Tuning a nanobody against a helical face of ferredoxin

A phenylalanine stands out on the helical face of ferredoxin that this nanobody approaches, its ring set among acidic side chains and smaller nonpolar ones. We follow a series of mutants, each made from the running best and compared with it. All structures and binding effects here are estimates from computation, and only experiments could confirm them.

The ferredoxin target: MNQQYQDCLEACKKCLEACNHCFDACLSEEDVKMMADCIRSDRECADACAFAITAMQSNSPHVREICGLCAEICEACADECAKHDHDHCQHCAEACRKCAEECRKMAV

The starting nanobody: QVQLQESGGGLVQAGGSLRLSCAASGRGFIPLIMGWFRQAPGKEREFVAAILVRTGTTNYADSVKGRFTISRDNAKNTVYLQMNSLKPEDTAVYYCAALVKDEEGRYYLYWGQGTQVTVSS

Modelled complex:
């Protein structure tokens, strides 16, 4: 496995975990409607990270392009989650920023 | 199955403009993100621009920011790339790409066949 993949793989795994946690935690907030965009963004980002992880671990010939698209989804999720003061949103935003950074390095 | 068909490529002088289109067809898919990549002779395919389907959020490679605009017609599943102030360095085959989810929740990356853009000095 490429050494470059290890950093990106770790970031995507952490982002996947943070987005799934945030997704579930947002559903438990009193004002779920206020969290709707965050919830949808978390789902999309978690799914994109899972796809990128599979691409890296299976040595897909399209790893760079998949990571490039994943980075954009992660950045948007980070932007949305950062709008909310909840700890799970802020942790998710941080993980998504790191994942986007690593995915962009992979996509070069 | 999803099919992506690019159009709008051609030959243009430096400083000129072109508009690329990418029509997505098929059934049983939900696009997550659509975008454009390009590949110059002897180089790797590189990211150009992307648009998130749900939110309309766009992003661009640094080399094209301010010159290229990506947009989408949600009703037609068609993505556009408006390319202004074209430079010889923009010469490449431009590929439409889509990350989509099928009815079973599986994710796929689809590519068009590509459209040639040639910018002469």
């Amino acid at each position: 496995m490429n050494q470059q993949y290890q950093d990106c793989l770790e970031a995507c795994k952490k982002c996947l975990e943070a987005c799934n946690h945030c997704f579930d935690a947002c559903l438990s907030e009193e004002d779920v409607k206020m969290m709707a965009d965050c919830i949808r963004s978390d789902r999309e980002c978690a799914d994109a990270c899972a796809f990128a992880i599979t691409a890296m671990q299976s040595n897909s010939p399209h790893v760079r392009e998949i990571c490039g698209l994943c980075a954009e989804i992660c950045e948007a999720c980070a932007d949305e989650c950062a709008k909310h003061d909840h700890d799970h949103c802020q942790h998710c935003a941080e993980a998504c920023r790191k994942c986007a950074e690593e995915c962009r390095k992979m996509a070069v | 199955q999803v099919q992506l068909q690019e159009s709008g490529g051609g030959l243009v002088q430096a400083g000129g403009s072109l508009r690329l289109s990418c029509a997505a067809s098929g059934r049983g898919f939900i696009p997550l993100i659509m975008g454009w990549f390009r590949q110059a002779p002897g180089k790797e395919r590189e990211f150009v621009a992307a648009i998130l389907v749900r939110t309309g959020t766009t992003n661009y490679a640094d080399s094209v920011k301010g010159r290229f605009t990506i947009s989408r017609d949600n009703a037609k599943n068609t993505v556009y790339l408006q390319m202004n102030s074209l430079k010889p360095e923009d010469t490449a085959v431009y590929y439409c790409a889509a990350l989509v989810k099928d009815e079973e929740g599986r994710y796929y990356l689809y590519w068009g066949q590509g459209t040639q853009v040639t910018v002469s000095s």

Residues are numbered sequentially along each chain, without an antibody numbering scheme. In the starting model, the nanobody's CDR3 lies against that phenylalanine, F51, while CDR1 reaches the target's L69 and I73. CDR2 meets the target's E44 and E72, and framework residues add contacts around the target's R64 and E65.

We begin with R54H in CDR2. The arginine forms salt bridges with the target's D37 and E44, packs against R40 and E44, and hydrogen-bonds to S41. The mutant shows a large predicted loss of binding and is set aside. Histidine keeps the contact with R40 and makes a hydrogen bond to E44, but the salt bridges disappear. In this pose, a shorter and mostly neutral side chain probably cannot stand in for a long cation between acidic groups.

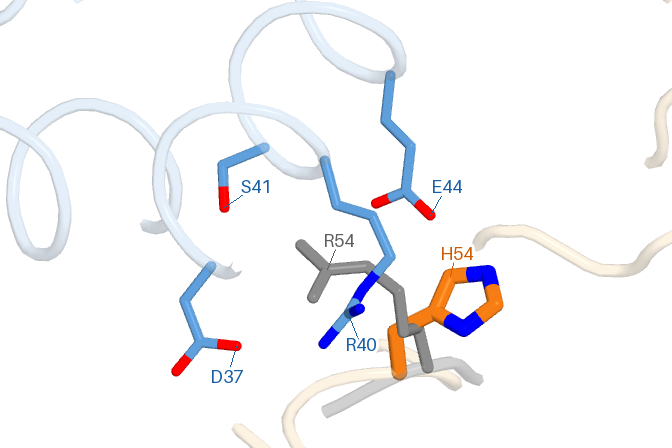
R54H near the target's D37, R40, S41 and E44, with the old side chain in gray, the new one in orange and target residues in blue. Only one of the repeated predictions is pictured each time, with dashes for its possible hydrogen bonds; the text goes by what most predictions agree on, which may be fewer bonds.

L109D replaces a CDR3 leucine that rests on the target's F51, H62 and I66. The result is a predicted gain, and this mutant becomes the running best. Aspartate keeps only the I66 contact, and the whole nanobody shifts. Its L32 and I33 now reach F51, giving up some of their earlier contacts, and its framework R45 forms a salt bridge with the target's E65. The benefit seems to come from this new seating more than from any bond the aspartate makes.

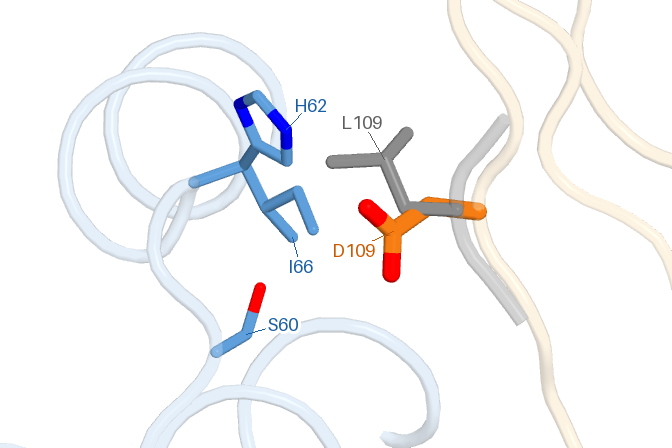
L109D with the target's S60, H62 and I66, the old binder laid onto the new pose.

Also in CDR3, L99 packs against the target's F51, and L99N puts a polar amide in its place. Predicted binding suffers a large loss, so leucine stays. The mutant cannot be placed on the target with confidence, which leaves no new contacts to examine. A plausible reason is that asparagine needs hydrogen-bond partners that a phenyl ring does not readily supply.

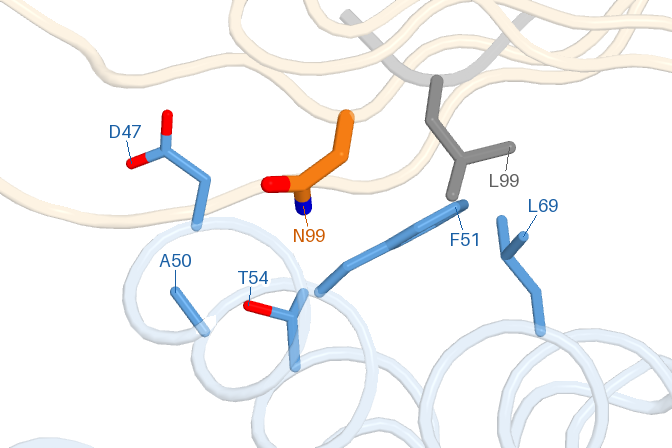
L99N with the target's D47, A50, F51, T54 and L69.

I33Y enlarges a CDR1 residue that touches the target's F51 in the current pose. A predicted loss follows, and the replacement is dropped. Tyrosine packs against the target's A48, L69 and I73 and hydrogen-bonds to the backbone of E44 and A48. Elsewhere the nanobody gains contacts with D47, but its T57 and Y107 lose their packing on the target's E44 and T54. The long side chain may disturb its neighbors by more than its own bonds repay.

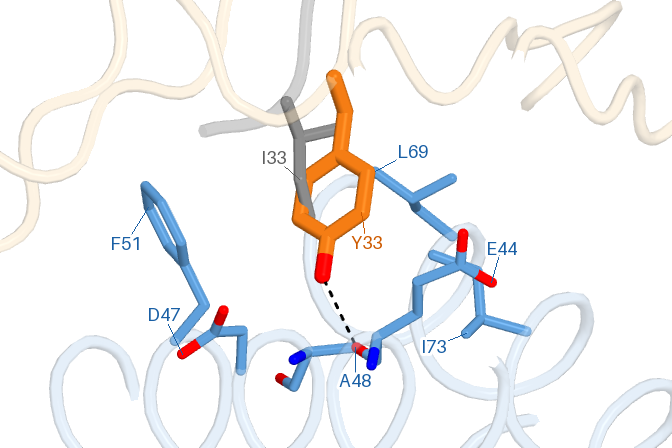
I33Y among the target's E44, D47, A48, F51, L69 and I73.

In CDR2, T57 both packs against and hydrogen-bonds to the target's E44. With T57I, predicted binding is essentially unchanged, and threonine is retained. Isoleucine leans on the target's R40 instead, while the nanobody's R54 picks up a contact with R43. The new packing may roughly offset the lost hydrogen bond.

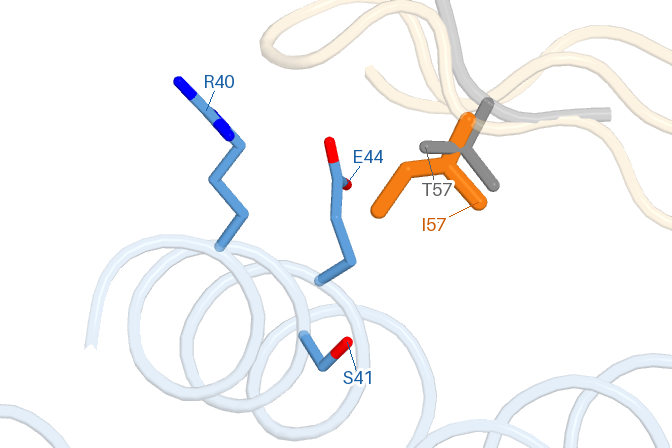
T57I beside the target's R40, S41 and E44.

N59G removes a CDR2 side chain that now only grazes the target's E72, I73 and A76. The model gives a loss, and the running best stands. Glycine makes no lasting contact with the target. New hydrogen bonds form elsewhere, but the nanobody's T57 and Y107 again lose packing. Even a light contact may be worth having here, or glycine may leave the backbone too flexible.

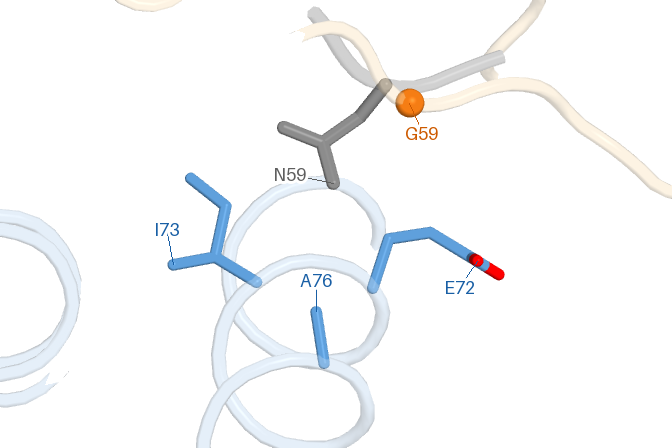
N59G opposite the target's E72, I73 and A76.

N59V swaps the same lightly touching asparagine for a small, branched hydrocarbon. This brings a predicted gain, and the running best now carries L109D and N59V. Valine packs against the target's E72 and I73, and the nanobody's R45 adds a hydrogen bond to the target's H62. Taken with the glycine result, this suggests a space that rewards nonpolar filling. The carbon stem of a glutamate can serve as a packing surface, just as an isoleucine can.

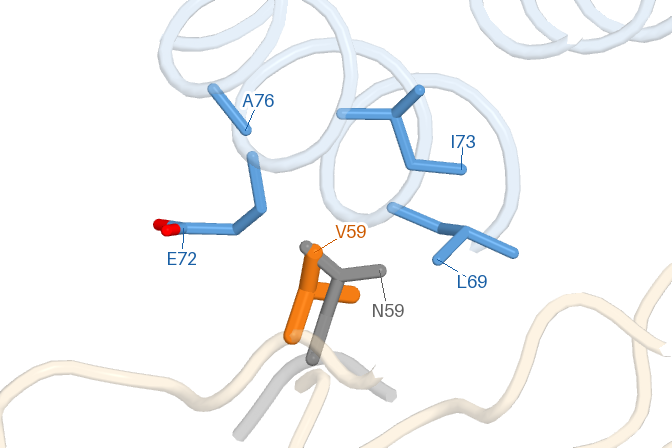
N59V with the target's L69, E72, I73 and A76.

Y108F takes the hydroxyl off a CDR3 tyrosine that scarcely reaches the target's F51. The prediction hardly moves, and tyrosine is kept. Phenylalanine sits just as far out on the margin, so the hydroxyl appears to contribute little to the interface.

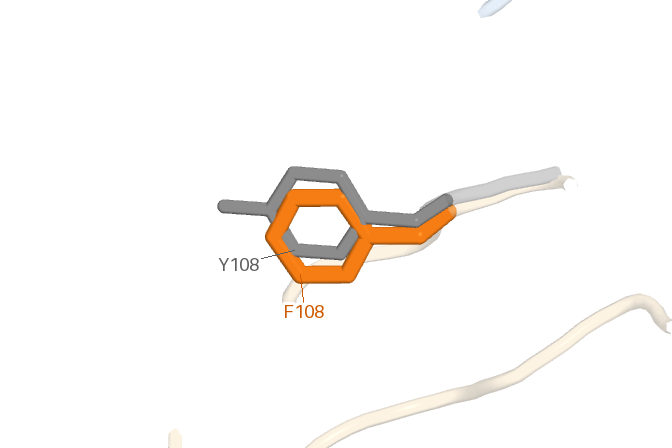
Y108F, with no target residue close enough to be drawn.

L99R introduces a long, charged side chain where the nanobody's leucine now touches the target's F51 and L69. The predicted loss is large, and the mutant is discarded. As with asparagine, no reliable pose emerges. Both a small polar residue and a large charged one fare badly here, which suggests that this spot needs a nonpolar partner despite the acidic residues nearby.

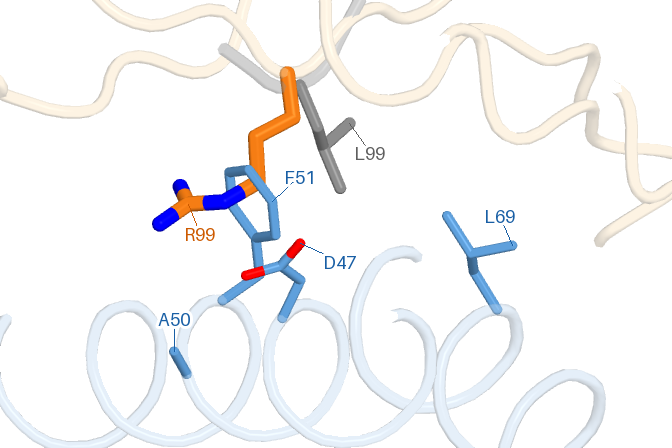
L99R laid onto the earlier design's pose, with the target's D47, A50, F51 and L69.

D109L restores the original leucine in place of the aspartate, which touches the target's I66. Reversing the replacement causes a large predicted loss, so aspartate remains. Leucine contacts both H62 and I66, yet the nanobody's L32 and I33 leave F51 and its R45 loses the hydrogen bond to H62. This supports the idea that position 109 influences how the whole nanobody sits. A side chain can touch more of the target and still give a weaker modelled complex.

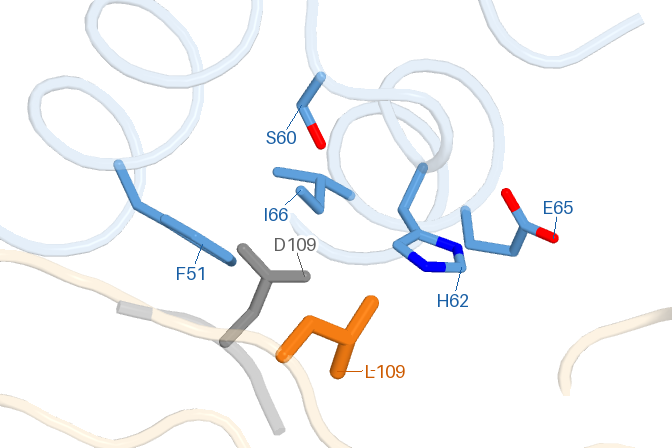
D109L with the target's F51, S60, H62, E65 and I66.

Y107I replaces a CDR3 ring that lies across the target's A50, F51 and T54. No appreciable gain or loss is predicted, and the running best is unchanged. Isoleucine covers the same residues, suggesting that this patch accepts nonpolar bulk without requiring an aromatic ring.

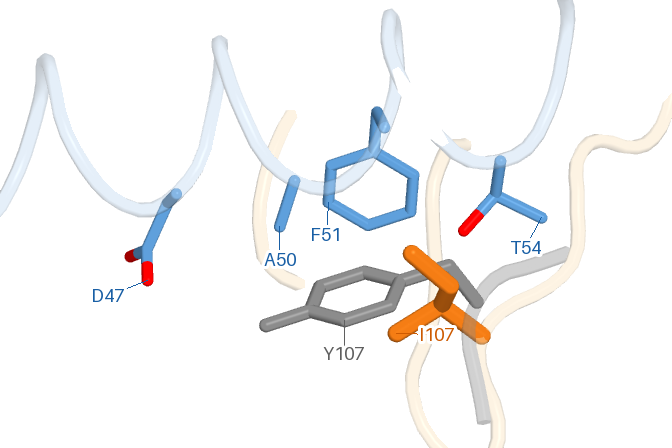
Y107I over the target's D47, A50, F51 and T54.

I33H returns to CDR1, where isoleucine now packs against the target's F51 and L69. The mutant is predicted to bind about as well as the running best and is not carried forward. Histidine touches L69 and I73, and the nanobody's K101 gains a salt bridge with the target's D47. Meanwhile, its T57 loses the hydrogen bond to the target's E44 and its D109 leaves I66. These changes may cancel, with the smaller ring easier to accommodate than tyrosine.

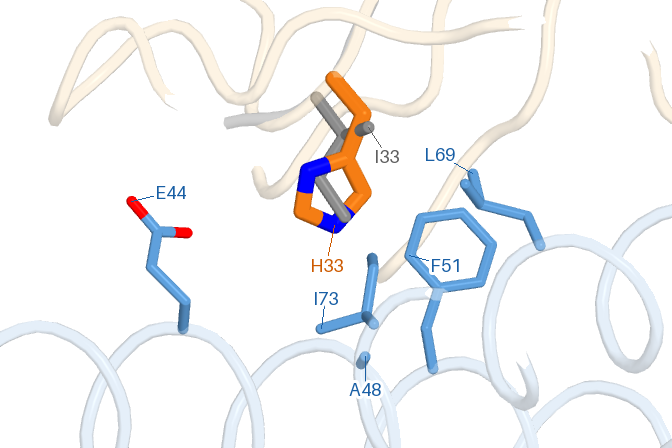
I33H among the target's E44, A48, F51, L69 and I73.

R54D reverses the charge of the CDR2 arginine, which in the current pose lies near the target's R43, another positive residue. The predicted effect is neutral, so arginine stays. Aspartate finds no stable contact with the target. The contrast with R54H probably reflects the shifted pose: the arginine no longer makes its original salt bridges, leaving little to lose. A residue's importance needs checking again whenever the binder moves.

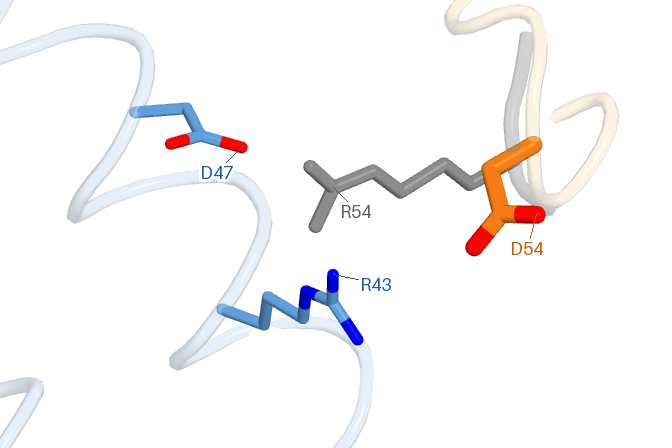
R54D near the target's R43 and D47.

L52F puts a ring where a CDR2 leucine packs against the target's E44 and I73. The model predicts a gain, and L52F joins L109D and N59V in the running best. Phenylalanine touches the same residues, perhaps covering them more fully with its broad face. The nanobody's K101 also gains a salt bridge with the target's D47, while its I33 and T55 lose packing on the target's F51 and E44. The contacts alone do not settle which change matters most.

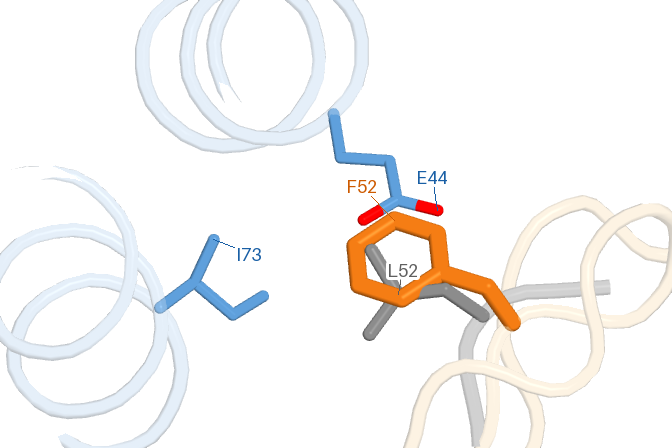
L52F against the target's E44 and I73.

K101I replaces the CDR3 lysine that makes this salt bridge with the target's D47. Predicted binding holds roughly level, and lysine is retained. Isoleucine packs against the target's F51 instead, while the nanobody's I33 loses contact with L69. Salt bridges near solvent often yield little net benefit, which may explain why a nonpolar contact can substitute.

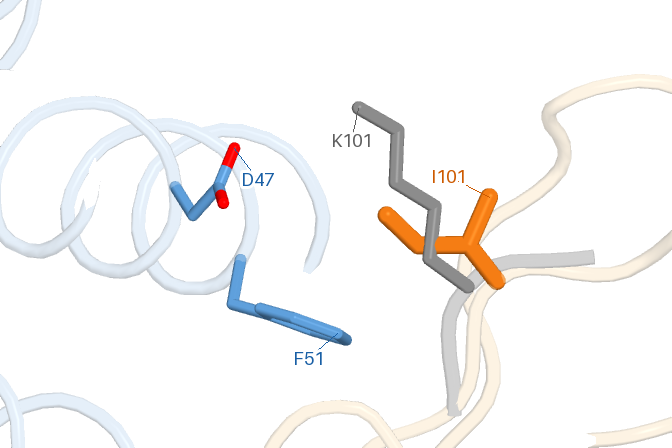
K101I beside the target's D47 and F51.

Y107M revisits the CDR3 tyrosine, which now hydrogen-bonds to the target's D47 as well as covering A50, F51 and T54. The computed outcome is close to a tie, and the replacement is not kept. Methionine holds on to A50 and F51. The nanobody's L99 takes over the L69 contact from I33, and its K101 loses the salt bridge. Covering the nonpolar patch seems to matter more than bonding to D47.

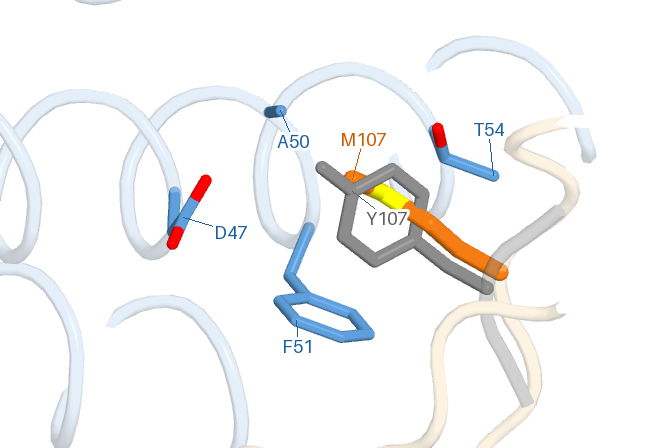
Y107M over the target's D47, A50, F51 and T54.

Y107F removes only the hydroxyl from that tyrosine, the group that bonds to the target's D47. Again the prediction shows no real change, and tyrosine stays. Phenylalanine preserves the packing on A50, F51 and T54. Together with isoleucine and methionine, it suggests that the hydrogen bond is dispensable.

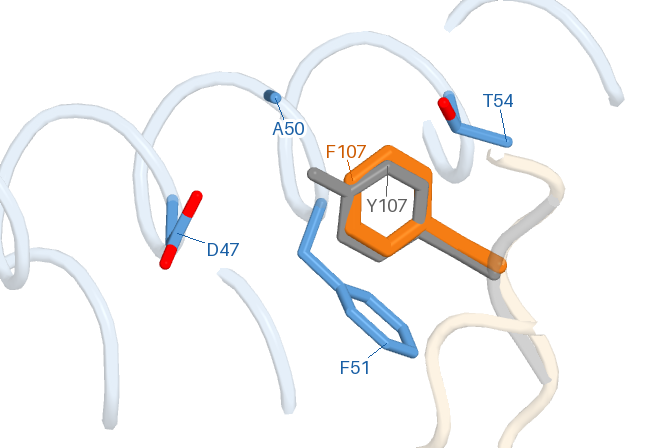
Y107F over the target's D47, A50, F51 and T54.

Y108F is now made with L52F present, the CDR3 tyrosine still only brushing the target's F51. Predicted binding is much the same, and the running best is retained. Phenylalanine remains peripheral. The nanobody's I33 trades the target's L69 for F51 and its R45 loses the hydrogen bond to H62, apparently with little net effect.

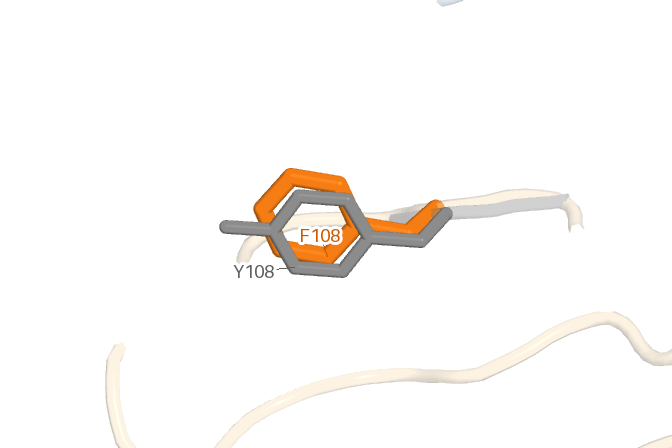
Y108F in the design carrying L52F, with no target residue near enough to be drawn.

The best design overall carries L52F, N59V and L109D. It shows a large predicted gain over the starting nanobody, and its interface is modelled with confidence.

The final nanobody: QVQLQESGGGLVQAGGSLRLSCAASGRGFIPLIMGWFRQAPGKEREFVAAIFVRTGTTVYADSVKGRFTISRDNAKNTVYLQMNSLKPEDTAVYYCAALVKDEEGRYYDYWGQGTQVTVSS

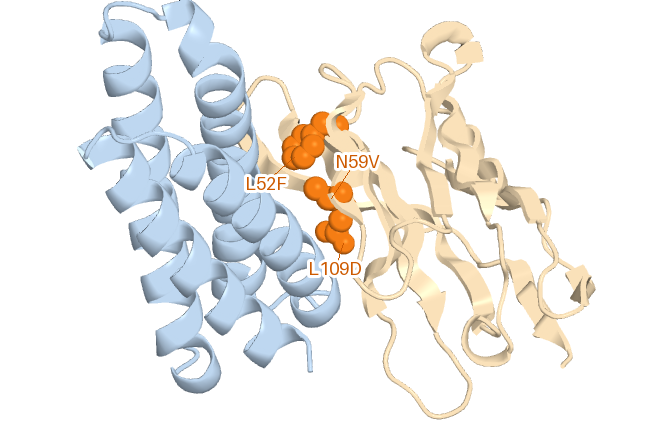
The final complex, with the target in pale blue, the binder in pale orange and the side chains that differ from the start as orange spheres.

For this target, the predictions favor nonpolar cover over F51 and its neighbors. Leucine at binder position 99 appears central, while position 107 accepts tyrosine, phenylalanine, isoleucine or methionine over A50 and F51. Around the target's I73, they favor phenylalanine at binder position 52 and valine at 59, which also pack against the target's E44 and E72, respectively. At binder position 109, aspartate is preferred to leucine, apparently because it allows a better seating. In that pose the framework's R45 pairs with the target's E65, and the binder's E44 with the target's R64, although neither binder residue was varied.

The replacements to avoid, by these predictions, are asparagine or arginine at binder position 99, tyrosine at 33, glycine at 59 and a return to leucine at 109. Arginine at 54 appears important only in the pose where it reaches the target's acidic residues. Binder positions 57, 101 and 108 tolerate the replacements tried, and individual polar bonds to the target's D47 seem to count for less than well-placed nonpolar packing.